The target is a DUF6673 domain-containing protein from Anaerostipes, or possibly one domain of it. Its site is mostly helical, with a hydrophobic patch, charged side chains and an adjoining loop.

Target sequence: MNKIFKWNGAEFKFSALDADMIERFNNVKQQTFEELMEYEKKHGIDGALNAEGVRAECKIIDQTFDKLLGDGAAKKMFSDTDIHERVAAFNKLVKSPL

Starting antibody Fv: VH: QVQLQESGPGLVKPSETLSLTCTVSGFSFTAPQYHWVRQAPGKGLEWLGVIDNLLSSSYNTPFTSRLTISVDTSKNQFSLKLSSVTAADTAVYYCARSFDKAIQHWGQGTLVTVSS VL: EIVLTQSPDFQSVTPKEKVTITCRASQSVSNLLHWYQQKPDQSPKLLIKHATELHSGIPSRFSGSGSGTDFTLTINSLEAEDAATYYCQQSYSSPWTFGQGTKLEIK

Predicted starting complex, target first:
């Protein structure tokens, strides 16, 4: 029933077969996509973000992990401001056997 | 500047799997979505499907049983696999990148011929 | 599935003329209707996004109008390089769909 998600030595348990959890996961994923898009529309320059923008998008994804895995989850998972690492971690979570 | 480039075999035998990769360069946004679109010789454009960096995907109805679109963010690549191909799958295949629901960047296209 | 029907399928036109191409959706797509140009042996190129917004770098002789179900691409004062096939496309709902295309040729 419970699954374990691991990233950078941090481990998190979550229920994979709860219909409410599945629905919540999908809603949070959609909200995250919309937040990233709106940020990029407002702050993008020639299809790119500056350092402040990369930090802002890291924060958006960190909040997503905290919503899904519990307060403080992202702080245990990430030690830098690498947006690609955060996307890779999210994709691992999405692909995790539920 | 965002650039997209398709790669993969130009000739595929019937019943086998067509496999293409799109390499994206100049990428710094996270929200764009990535599409595959094809065009049979002398025909119009046919949308195959889309994936985003958060692994939400959608496929055109005739392809749901045969098509897989996947993304590898570490390589800035996304891919297409189309199984059980026939001559009807002969087309130029384009990878494409949308932002805010409009496709703004297209690859050069690669012709894939399905033939014995 | 939302079907997009373009009119005409083909048009032979004289340079400097005004050209109008229409796209009708089988149900409302709001403003999520886009126009692409495809020249022979080339990839499609975005002309108009969100029904009316001219994409960066596209000449001002191109314009788009409409919302809901009825949309129009206009080329004011056609140039020889505008000989191409034009497609409308909706992104309102999955699956995303293209119109059948309108081929413009120069007389």
């Amino acid at each position: 029933m419970n699954k374990i998600f691991k990233w950078n030595g941090a481990e998190f348990k979550f229920s994979a077969l709860d219909a409410d959890m599945i629905e919540r996961f999908n809603n949070v994923k959609q909200q995250t996509f919309e937040e990233l898009m709106e940020y990029e529309k407002k702050h993008g320059i020639d299809g790119a973000l500056n350092a402040e923008g990369v930090r802002a998008e890291c924060k958006i994804i960190d909040q997503t992990f905290d919503k899904l895995l519990g307060d403080g989850a992202a702080k245990k998972m990430f030690s830098d401001t690498d947006i690609h690492e955060r996307v890779a971690a999210f994709n691992k979570l999405v692909k995790s056997p539920l | 500047q965002v650039q997209l480039q398709e790669s993969g075999p130009g000739l595929v035998k019937p019943s086998e799997t067509l496999s293409l990769t799109c390499t994206v360069s100049g990428f710094s946004f996270t929200a764009p979505q990535y599409h595959w679109v094809r065009q049979a010789p002398g025909k119009g454009l046919e949308w195959l499907g889309v994936i985003d960096n958060l692994l939400s995907s959608s496929y055109n109805t005739p392809f749901t049983s045969r098509l897989t679109i996947s993304v590898d963010t570490s390589k800035n690549q996304f891919s297409l696999k189309l199984s059980s191909v026939t001559a009807a799958d002969t087309a130029v295949y384009y990878c494409a990148r949308s932002f805010d629901k409009a496709i703004q960047h297209w690859g050069q296209g690669t012709l894939v011929t399905v033939s014995s | 599935e939302i079907v997009l029907t373009q009119s005409p399928d083909f048009q032979s036109v004289t340079p400097k003329e005004k050209v109008t191409i229409t796209c009708r959706a089988s149900q409302s797509v709001s403003n999520l209707l886009h126009w692409y140009q495809q020249k022979p042996d080339q990839s499609p190129k975005l002309l108009i996004k969100h029904a009316t917004e001219l994409h960066s770098g596209i000449p001002s002789r191109f314009s788009g109008s409409g919302s809901g179900t009825d949309f129009t691409l206009t080329i004011n004062s056609l140039e020889a390089e505008d000989a191409a096939t034009y497609y409308c496309q909706q992104s309102y709902s999955s699956p995303w769909t293209f119109g059948q295309g309108t081929k413009l040729e120069i007389k």

Every structure here is a computed model, and every outcome a prediction rather than a measurement. Numbering is sequential along each chain. Antibody residues are marked heavy or light, and unmarked residues belong to the target. Each candidate is made from, and compared with, the incumbent, the best design so far.

The first candidate carries heavy S28L/Q33E in CDR-H1, where the serine grazes G47 and A48 and the glutamine rests against F33. The predicted effect is strongly negative. No reliable pose emerges, but a charge beside the ring of F33 may be costly, as may extra bulk against the target loop.

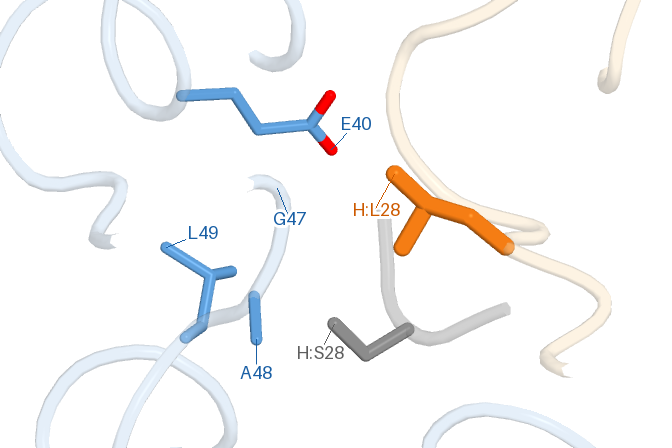
Heavy S28L is laid onto the earlier pose near E40, G47, A48 and L49, with the old side chain gray, the new one orange and target residues blue. In every panel, a dashed line is a polar contact in that particular model; some don't hold up in repeat predictions, and the text doesn't count them.

In CDR-H2, heavy D52N/N53D alters an aspartate lying against F33 and an asparagine that has a backbone hydrogen bond with N91. The modelled interaction gets much weaker, and the antibody cannot be placed with confidence. Net charge is unchanged, which suggests that the location of the charge matters.

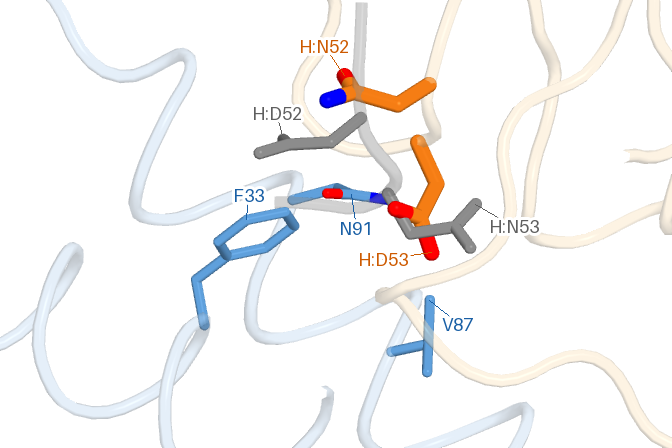
Heavy D52N/N53D is shown with F33, V87 and N91.

Next comes heavy S28T/L54F/L55E. The serine brushes the target loop, heavy L54 meets K29, T32, F33 and F90, and heavy L55 lies along N91, V94 and K95. The combination is predicted to be beneficial and becomes the incumbent. Heavy F54 reaches L36, V87 and F90, while heavy E55 hydrogen-bonds to N91 and forms a salt bridge with K95. The threonine stays peripheral. A ring among hydrophobic residues and an acid facing lysine both plausibly help, though their contributions cannot be separated.

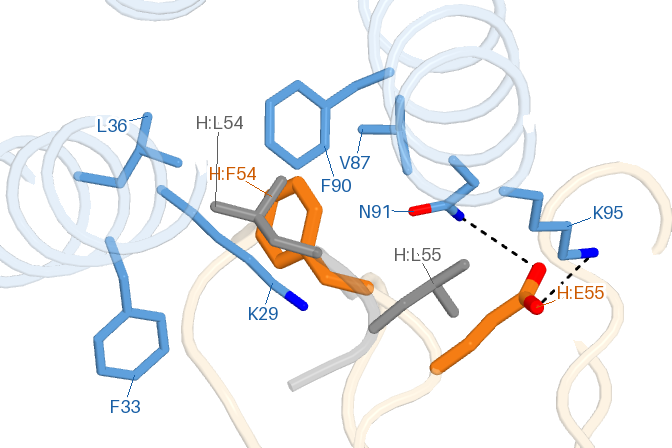
Heavy L54F/L55E appears among K29, F33, L36, V87, F90, N91 and K95.

Heavy F29N/Y34N replaces two CDR-H1 aromatics, the first spread over E40, G44 and G47 through L49, the second without lasting target contact. The modelled interaction gets stronger, and both swaps are carried forward. Heavy N29 hydrogen-bonds to E40, and its backbone pairs with that of G47. A small amide may suit this acid and exposed backbone better than a phenyl ring does. Heavy N34 remains off the interface but could act indirectly.

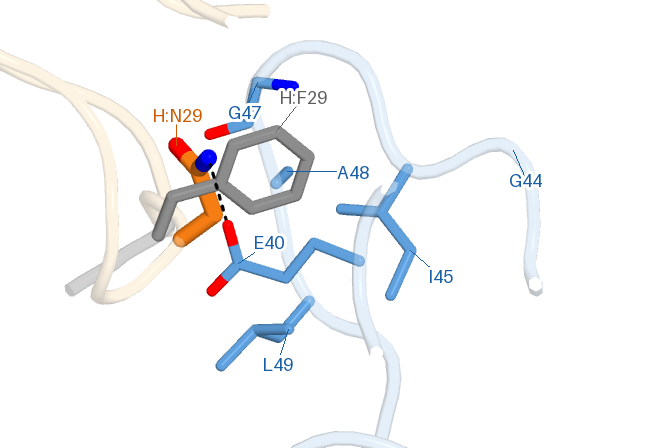
Heavy F29N is shown beside E40, G44, I45, G47, A48 and L49.

Another candidate joins heavy N29K/E55Q to light K49R, changing the partners of E40 and K95 along with a framework lysine that has no steady target contact. The predicted effect is negative. Heavy K29 touches E40 but hydrogen-bonds to the backbone of I45 instead, and heavy Q55 meets N91 and V94 with no salt bridge. Losing the earlier polar pairings is the likely cost.

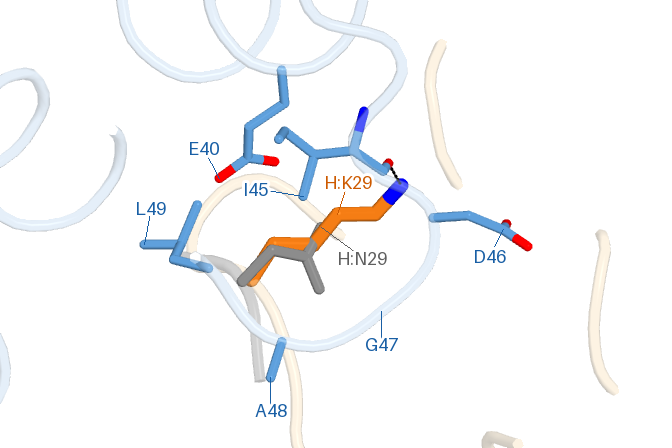
Heavy N29K appears with E40 and the loop from I45 to L49.

Heavy E55Y/F99Y puts tyrosines in place of the acid paired with K95 and the CDR-H3 ring that covers M37, E40 and K41. This is predicted to be highly damaging. Heavy Y55 still touches N91 and K95 but offers no charge, while heavy Y99 leaves the helix for G47. The added hydroxyl may fit poorly at the old location, compounding the loss of the salt bridge.

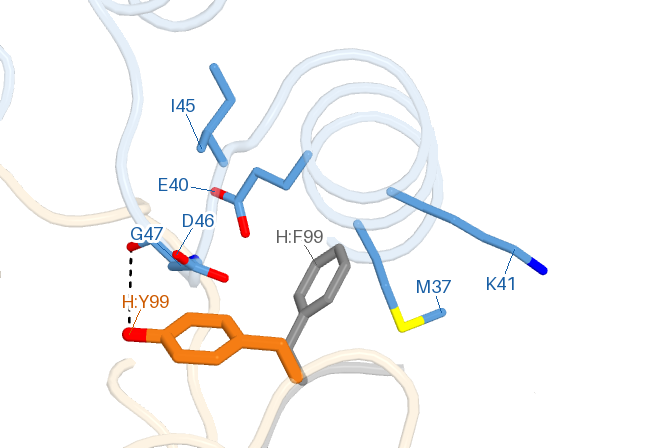
Heavy F99Y is shown with M37, E40, K41, I45, D46 and G47.

Heavy N29E/S56G comes with light K49S. The asparagine bonds to E40 and G47, the CDR-H2 serine bonds to K29, and the lysine has no regular partner on the target. The modelled interaction gets far weaker, leaving no trustworthy pose. Repulsion between the new glutamate and E40 is a reasonable suspect, and glycine also removes the hydroxyl available to K29.

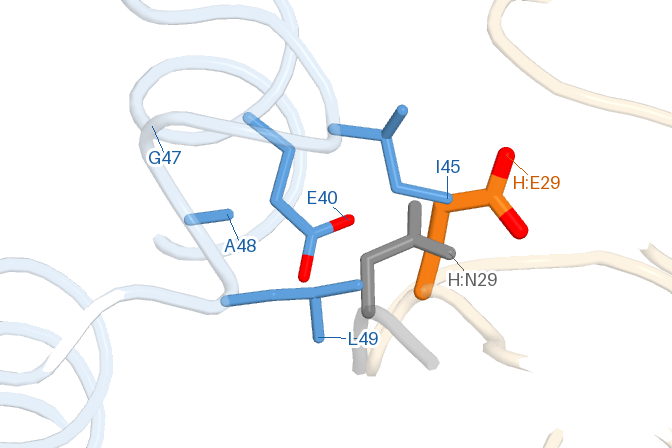
Heavy N29E is drawn near E40, I45, G47, A48 and L49.

Heavy T28Q/N53Q with light K49R lengthens a threonine at the fringe of the target loop and the asparagine next to N91, and again varies the framework lysine. The set is predicted to be deleterious. Both glutamines keep their predecessors' contacts and the arginine gains none, so the contacts offer no clear explanation.

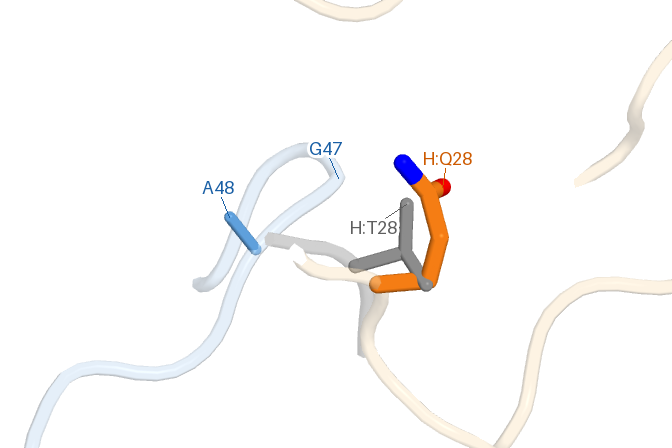
Heavy T28Q is shown beside G47 and A48.

Heavy T30N/F54Y/D100N spans all three heavy CDRs. The threonine hydrogen-bonds to E57 and has a backbone bond with E40, the phenylalanine sits among L36, V87 and F90, and the aspartate pairs with K41. A large negative effect is predicted, with no dependable pose. Burying a hydroxyl in the hydrophobic patch or disturbing the bond to E57 could be responsible, but no swap is isolated.

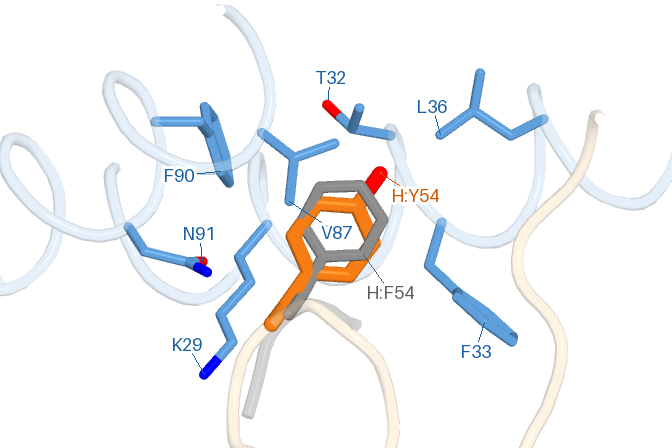
Heavy F54Y is laid onto the earlier pose among K29, T32, F33, L36, V87, F90 and N91.

In heavy P32A/D100L, the outgoing CDR-H1 proline only skims E40, while the CDR-H3 aspartate holds the salt bridge to K41. The pair is predicted to be advantageous and gives a new incumbent. Heavy L100 lies against M37 and K41, and heavy A32 remains marginal. Elsewhere, the framework residues heavy T73 and heavy N76 meet V87 and H84 respectively, and light S56 hydrogen-bonds to D46. Nonpolar contact with methionine and the lysine's hydrocarbon stem may outweigh the lost ion pair, although removing proline could also let CDR-H1 settle differently.

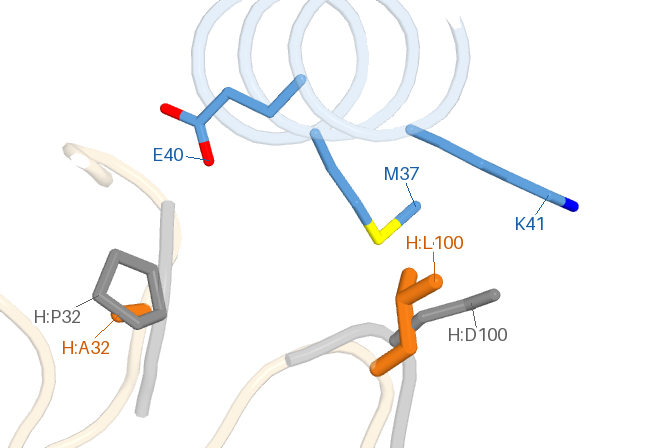
Heavy P32A/D100L appears with M37, E40 and K41.

Heavy F27H/E55Q changes a CDR-H1 ring resting on I83 and H84, together with the acid facing K95. The modelled interaction gets weaker. Heavy H27 shifts to V54 and makes a backbone bond with L49, and heavy Q55 touches K95 without a salt bridge. New bonds to the target loop apparently fail to repay what is lost on the helices.

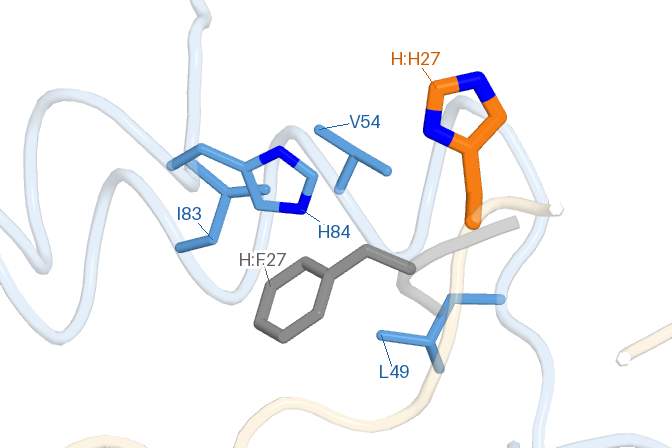
Heavy F27H is shown with L49, V54, I83 and H84.

Heavy T28Y/N29Y/T30V alters three neighbours: the first touches A48, the second bonds to E40 and G47, and the third bonds to E40 and E57. Their predicted effect is negative. Heavy Y28 meets H84, heavy Y29 covers much of the target loop, and heavy V30 contacts L36, I83 and V87. However, the hydrogen bonds from heavy position 29 to E40 and from heavy position 30 to E57 disappear, suggesting that broader contact is a poor substitute for satisfying these acids.

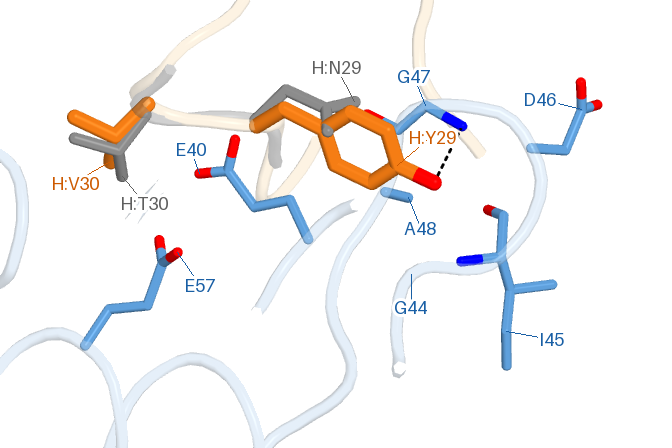
Heavy N29Y/T30V is drawn with E40, E57 and the stretch from G44 to A48.

Heavy N29F/F54L/E55G restores two starting residues and removes a side chain. It affects the amide bonded to E40, the ring now contacting F33, L36, V87 and F90, and the partner of K95. The candidate is predicted to be strongly deleterious. Heavy F29 covers the loop without bonding to E40, heavy L54 misses L36 and V87, and heavy G55 scarcely reaches N91. The decline probably reflects several of these losses together.

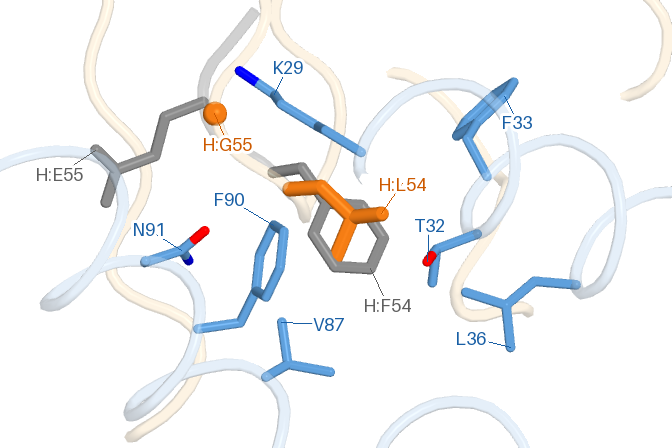
Heavy F54L/E55G appears among K29, T32, F33, L36, V87, F90 and N91.

Heavy E55Q with light S56H changes the acid paired with K95 and the CDR-L2 serine bonded to D46. Here the modelled interaction gets weaker. The glutamine hydrogen-bonds to K95, while the histidine only brushes D46. A neutral bond may be worth less than the salt bridge, though the lost bond to D46 could share the blame.

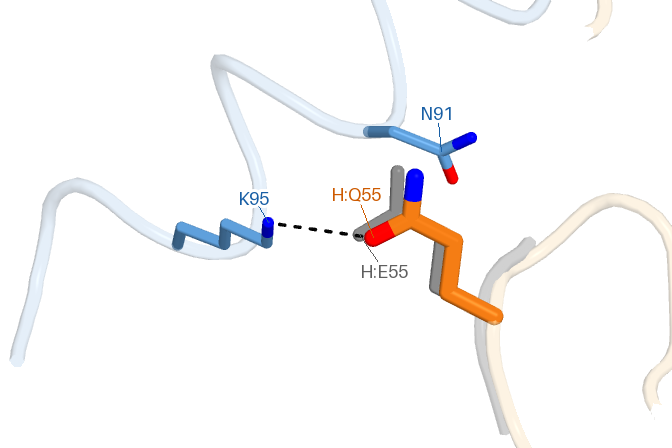
Heavy E55Q is shown with N91 and K95.

Heavy T28Y/E55G replaces the threonine against A48 and the glutamate that engages N91 and K95. The predicted effect is sharply negative. The tyrosine merely skirts the target loop, the glycine has no lasting contact, and light S56 loses its bond to D46. Removing the glutamate side chain is a likely cause, perhaps aggravated by a more flexible CDR-H2.

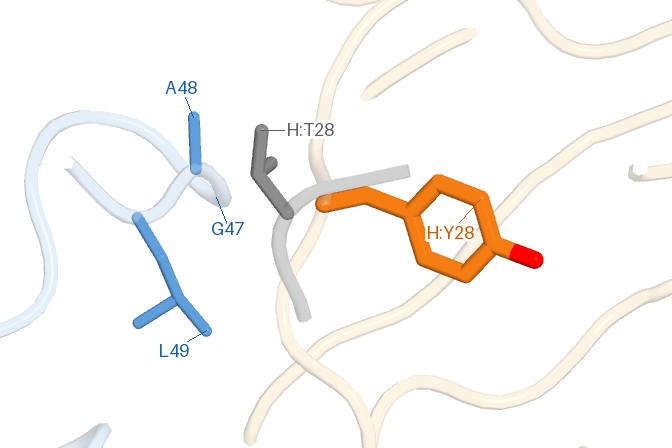
Heavy T28Y is drawn beside G47, A48 and L49.

The best design overall is the incumbent carrying heavy S28T/F29N/P32A/Y34N/L54F/L55E/D100L, with the light chain unchanged. Its modelled interaction is much stronger than that of the start, and confidence in its predicted interface is moderate.

Final sequence: VH: QVQLQESGPGLVKPSETLSLTCTVSGFTNTAAQNHWVRQAPGKGLEWLGVIDNFESSSYNTPFTSRLTISVDTSKNQFSLKLSSVTAADTAVYYCARSFLKAIQHWGQGTLVTVSS VL: EIVLTQSPDFQSVTPKEKVTITCRASQSVSNLLHWYQQKPDQSPKLLIKHATELHSGIPSRFSGSGSGTDFTLTINSLEAEDAATYYCQQSYSSPWTFGQGTKLEIK

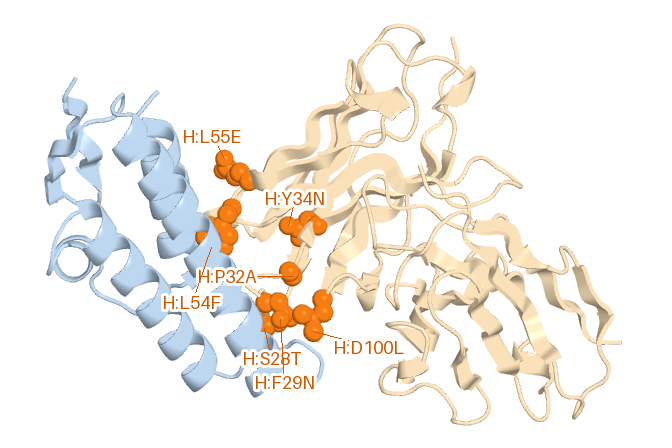
The whole final complex shows the target in pale blue, the antibody in pale orange and the side chains that differ from the start as orange spheres.

Against this target, the predictions favor an interface carried by the heavy CDRs, though the swaps came in groups and each preference is an inference. The hydrophobic surfaces appear to suit nonpolar side chains: heavy F54 among F33, L36, V87 and F90, heavy F27 against I83 and H84, and heavy F99 and heavy L100 along the helix bearing M37 and K41. Small polar residues suit the target's acids, with heavy N29 at E40, heavy T30 at E57 and light S56 at D46. Heavy S56 supplies a hydrogen bond to K29. The lysines K95 and K41 seem to differ, since every candidate that gives up heavy E55 opposite K95 fares worse, whereas K41 accepts a leucine in place of its acidic partner.

The predictions disfavor candidates that put acids at heavy positions 29, 33 or 53, add hydroxyls to the rings at heavy positions 54 or 99, or place large residues at heavy position 28. Above all, they favor keeping well-matched polar pairs around the hydrophobic patch over simply touching more of the target.